User: The target is an archaeal DUF2283 domain-containing protein: MKDFDFSYDKVNDDLFMYYPKSRSKGSVEIGNIILDYNAKKEIVAIQLLNASRLIKDMLVDEKIDMKLFLASLTACKVNIKTDNSLTTIRFYLTTASKEIMPVLSMPILMRSSPALACA

The starting design is a 75-residue minibinder: SAEKAIMFILAYARRLSRQLNEPIAQLVSQYIDELTPEELEEMFQRLKEASEKGDAEEMRRIFMEYIERGKAQKQ

Where does it sit?

Expert: Its first helix lies across the target's strands, meeting Phe16, Tyr18, Ile34 and Leu49 and the acidic Asp9, Asp14, Glu29 and Asp36. All structures and effects here come from computational prediction, not measurement.

User: What does A11Y do?

Expert: Binder Ala11 rests on target Phe16, and its backbone hydrogen-bonds to target Gln47. Tyrosine is predicted to be strongly deleterious. No reliable pose emerges, probably because the ring lacks room.

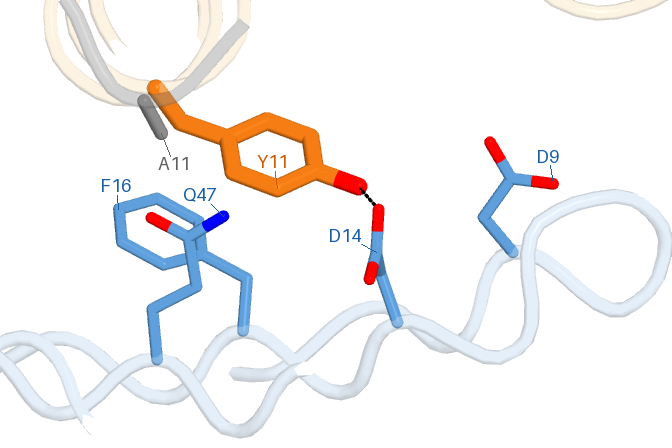
A11Y with target Asp9, Asp14, Phe16 and Gln47, showing the old side chain gray, the new orange and target residues blue. Each close-up shows one of several predicted models, with close polar atoms joined by dashes; the text counts only contacts that most of the models share.

User: And F8W?

Expert: Binder Phe8 lies against target Ser7, Phe16 and Tyr18. The substitution is expected to hurt badly. The binder's placement becomes uncertain, suggesting tryptophan is too bulky.

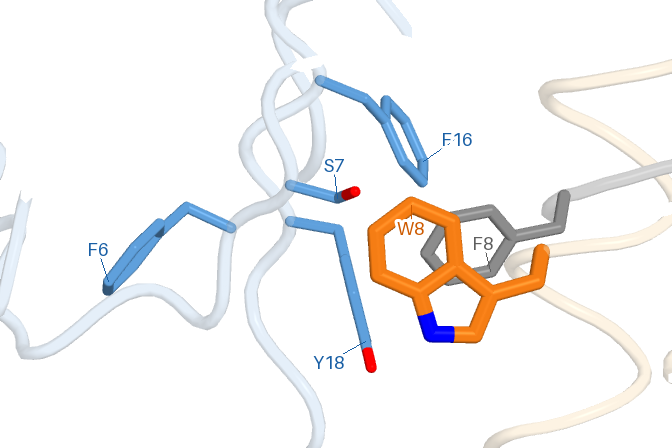
F8W beside target Ser7, Phe16 and Tyr18.

User: What about R14V/D33N?

Expert: Binder Arg14 touches target Ser27 and Ile34 and pairs with Asp36, while binder Asp33 pairs with target Arg23. This mutant is predicted to impair binding severely, leaving no dependable pose. Losing both salt bridges could explain it, though neither substitution is isolated.

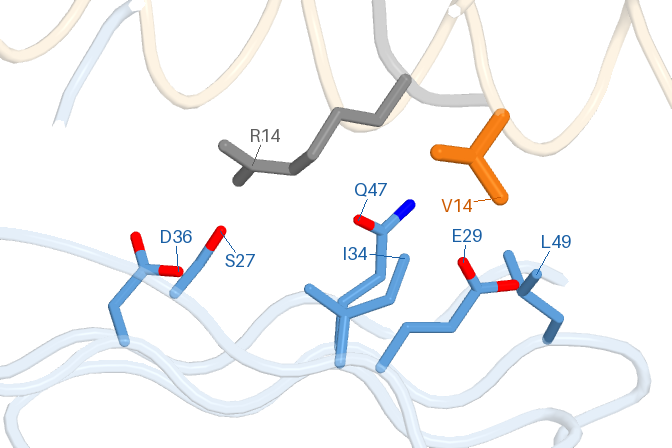
R14V near target Ser27, Ile34 and Asp36.

User: M7I/F8S?

Expert: Both binder residues contact target Phe16, with Phe8 also reaching target Ser7 and Tyr18. The pair is predicted to be highly deleterious. The complex is poorly defined, perhaps because shorter side chains leave the aromatic patch uncovered.

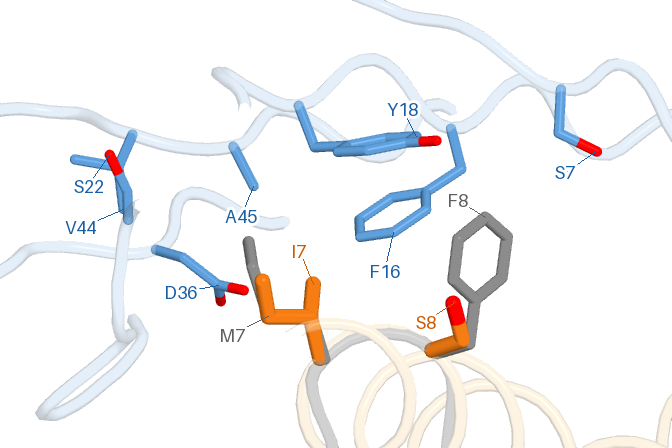
M7I/F8S laid onto the earlier pose, with target Ser7, Phe16 and Tyr18.

User: How about A11Q?

Expert: This replaces the binder's methyl group against target Phe16. Glutamine is expected to hurt greatly. Like tyrosine, it gives no convincing pose, so the position seems to need a small residue.

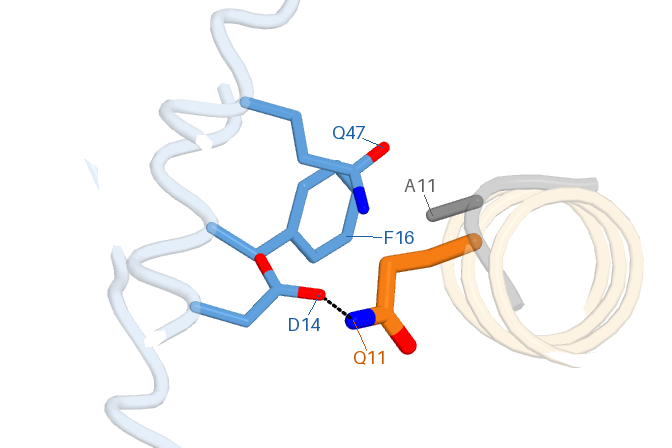
A11Q with target Asp14, Phe16 and Gln47.

User: And Q19M?

Expert: Binder Gln19 only grazes target Asn12. Methionine is predicted to impair binding sharply. It makes no lasting target contact, and the contacts don't explain so large an effect.

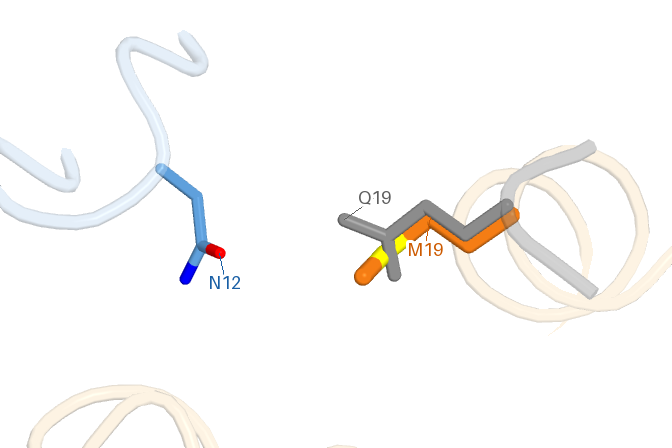
Q19M near target Asn12.

User: What does F8H do?

Expert: It replaces the binder's ring against target Ser7, Phe16 and Tyr18. Histidine is predicted to be beneficial, and this mutant becomes the running best. His8 both touches and hydrogen-bonds to target Tyr18, which may favor a compact polar ring. Binder Lys4 also gains a salt bridge to target Asp5, and binder Met7 reaches target Tyr18 and Ser24.

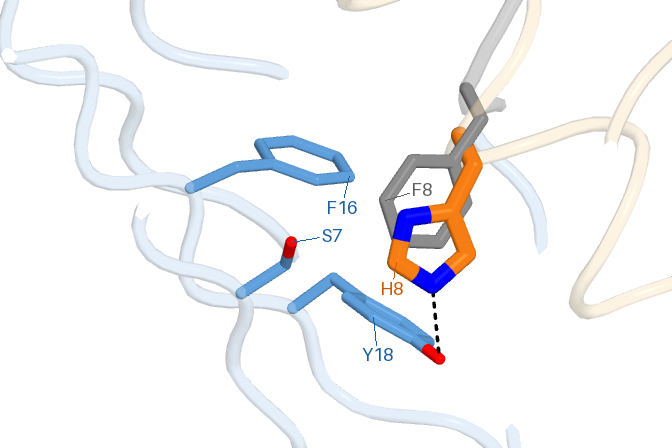
F8H beside target Ser7, Phe16 and Tyr18.

User: On that background, L40A/A56K?

Expert: Neither binder residue steadily touches the target. The pair is predicted to be neutral and is not kept. The replacements make no steady contact either, although binder Arg15 loses a hydrogen bond to target Asn12.

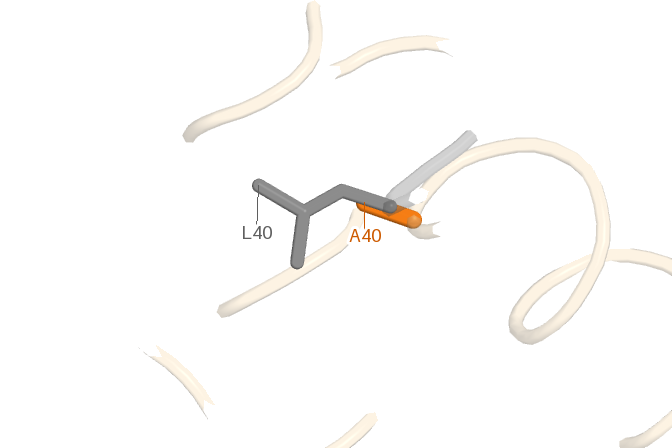
L40A, with no target residue close enough to draw.

User: K4L?

Expert: Binder Lys4 pairs with target Asp5 in the running best. Leucine is expected to hurt. It settles against target Tyr18, while binder His8 loses its hydrogen bond there and binder Met7 leaves target Ser24. The hydrophobic contact apparently cannot repay the lost polar ones.

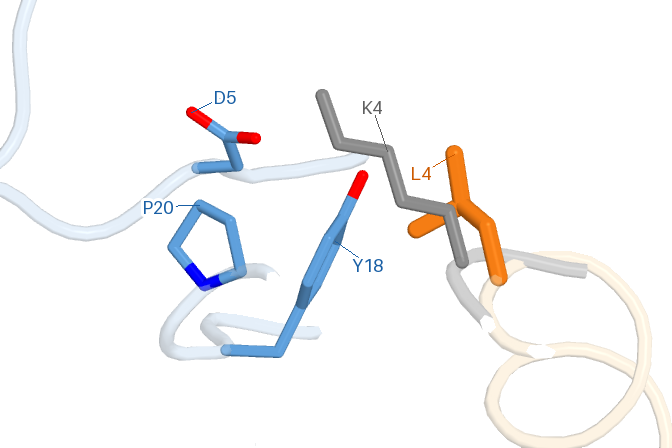
K4L with target Asp5, Tyr18 and Pro20.

User: What about H8F/M59A?

Expert: Binder His8 hydrogen-bonds to target Tyr18, and binder Met59, in helix 4, has no steady target contact. The mutant is predicted to be strongly deleterious, with no reliable pose. Since the starting design docks with Phe8, M59A may disturb the binder's fold, but it is not tested alone.

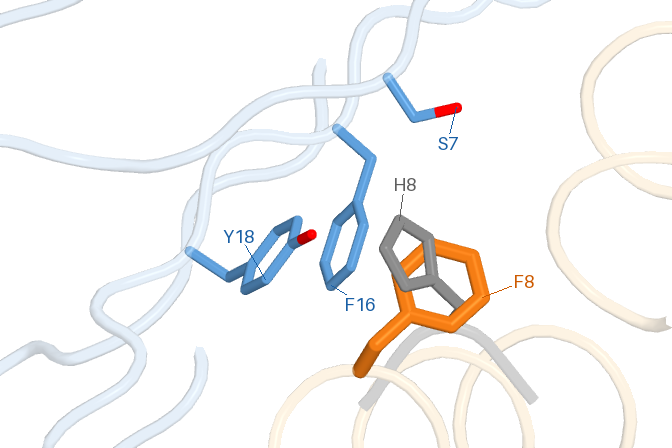
H8F beside target Ser7, Phe16 and Tyr18.

User: And Q19H?

Expert: Binder Gln19 still just brushes target Asn12. Histidine is predicted to impair binding. Like methionine, it holds no target contact, leaving the preference for glutamine unexplained.

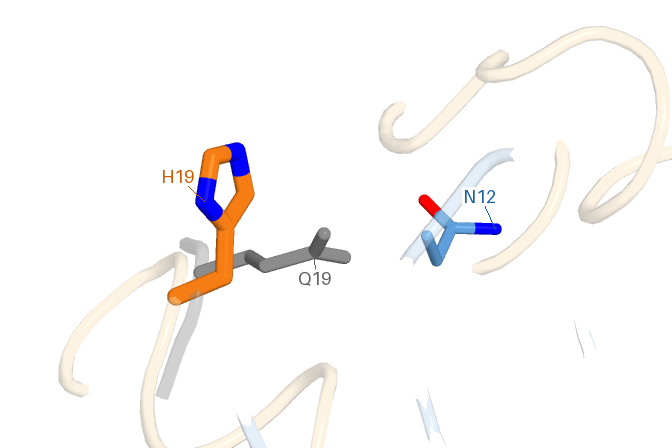
Q19H near target Asn12.

User: How does S51Y fare?

Expert: Binder Ser51, in helix 3, hydrogen-bonds to target Asp9 and Asn12. Tyrosine is expected to hurt considerably. It merely leans on Asn12, binder Arg15 loses target Asp9 and Leu49, and binder Ala11 loses its bond to target Gln47. The large ring probably shifts the binder.

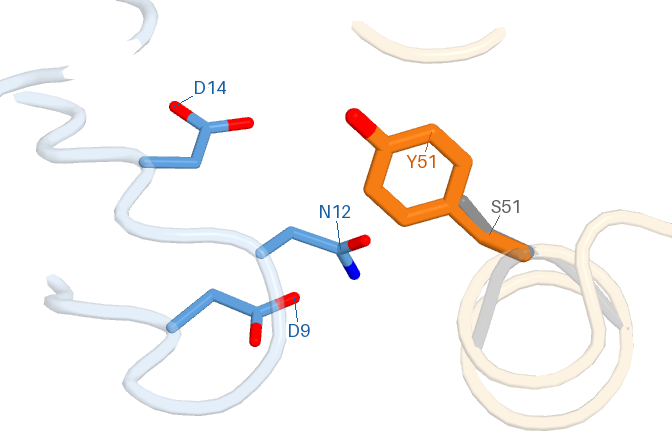
S51Y, with the old binder laid onto the new pose, near target Asp9, Asn12 and Asp14.

User: M7I/D33W?

Expert: Binder Met7 contacts target Phe16, Tyr18 and Ser24, and binder Asp33 pairs with target Arg23. Together the substitutions are predicted to impair binding severely. No trustworthy pose remains; branching at position 7, the lost charge pair, or both could be responsible.

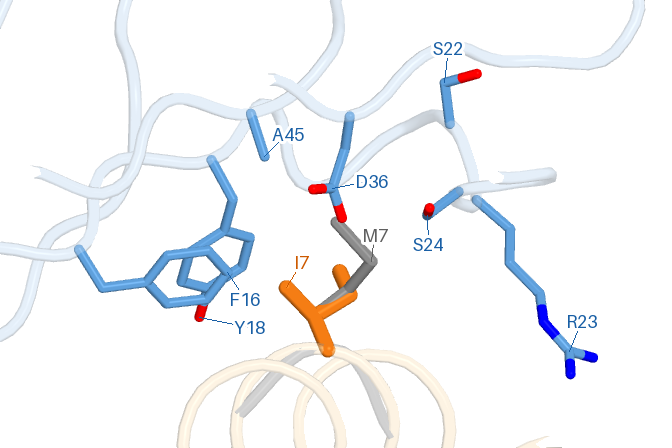
M7I laid onto the earlier pose, with target Phe16, Tyr18, Arg23 and Ser24.

User: What about L10Y/A56K?

Expert: Neither Leu10 nor Ala56 of the binder keeps contact with the target. This mutant is predicted to improve binding, and both substitutions join the running best. Binder Tyr10 skims target Arg23, binder Arg14 gains a hydrogen bond to target Gln47, and binder Arg15 loses one to target Asn12. Tyr10, at the interface edge, seems the likelier contributor, but is not isolated.

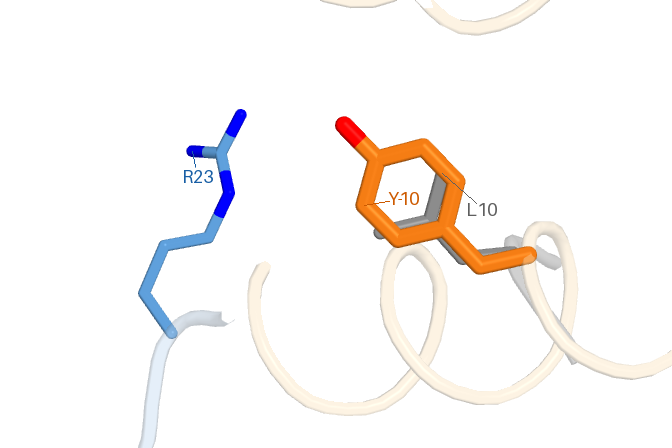
L10Y near target Arg23.

User: And Y10F/R14Y?

Expert: Binder Tyr10 lightly touches target Arg23, while binder Arg14 engages target Ile34, Asp36 and Gln47. The pair is predicted to be deleterious. Phe10 makes no steady contact, and binder Ile6 leaves target Arg23. Tyr14 hydrogen-bonds to target Ser27 and touches Ile34, but cannot form a salt bridge. That loss plausibly matters, as may the missing hydroxyl at position 10.

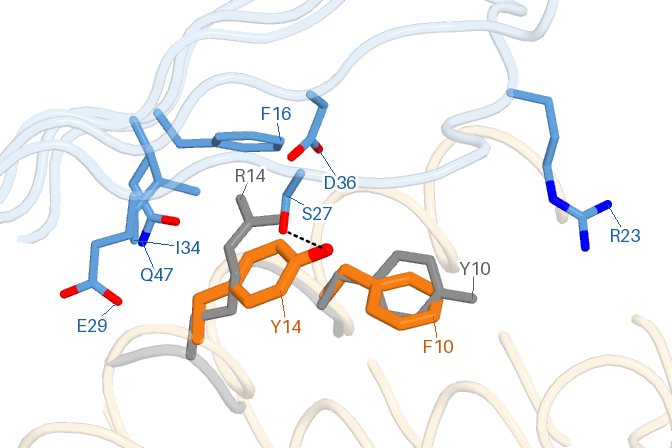
Y10F/R14Y with target Arg23, Ser27, Ile34, Asp36 and Gln47.

User: What does S29R do?

Expert: Binder Ser29, in helix 2, has no lasting target contact. Arginine is expected to help and is carried forward. On the target, it hydrogen-bonds to Ser24, lies against Gly26 and forms a salt bridge with Asp36. Its length and charge likely let it reach a patch that serine cannot.

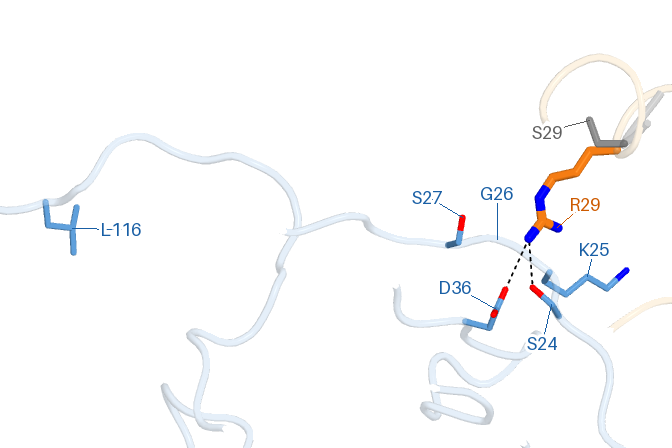
S29R with target Ser24, Gly26 and Asp36.

User: Which design is best overall?

Expert: The F8H/L10Y/S29R/A56K mutant, predicted to improve binding greatly over the start, with a confidently modelled interface: SAEKAIMHIYAYARRLSRQLNEPIAQLVRQYIDELTPEELEEMFQRLKEASEKGDKEEMRRIFMEYIERGKAQKQ

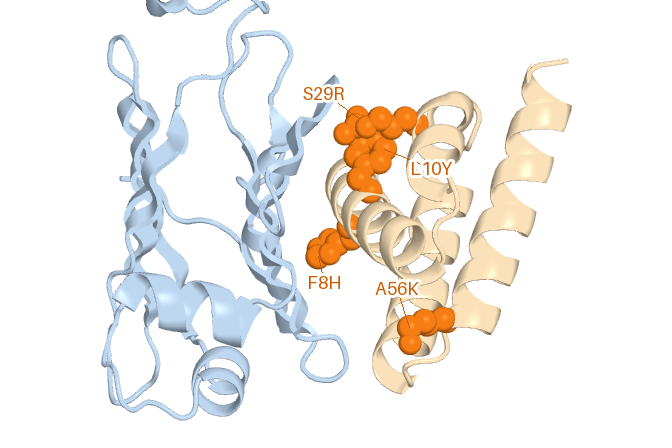
The final complex, with the target pale blue, the binder pale orange and side chains that differ from the start as orange spheres.

User: What does this target want from a binder?

Expert: The predictions favor a helix fitted closely to target Phe16 and Tyr18, with flexible Met7, compact, hydrogen-bonding His8 and small Ala11 on the binder. Around these, they favor arginines facing acids: binder Arg14 and Arg29 at target Asp36, binder Arg15 at target Asp9 and Asp14, and binder Arg18 at target Glu29, though positions 15 and 18 are never varied.

At the binder's edges, they favor small, polar Ser51, acidic Asp33 opposite target Arg23, Gln19 and probably Tyr10. Lysine is preferred to leucine at position 4, even though it finally rests on target Tyr18 instead of pairing with Asp5. They disfavor bulkier residues at binder positions 8, 11 and 51, and mutants that give up salt bridges, although the evidence for positions 7, 10, 14 and 33 comes only from paired substitutions.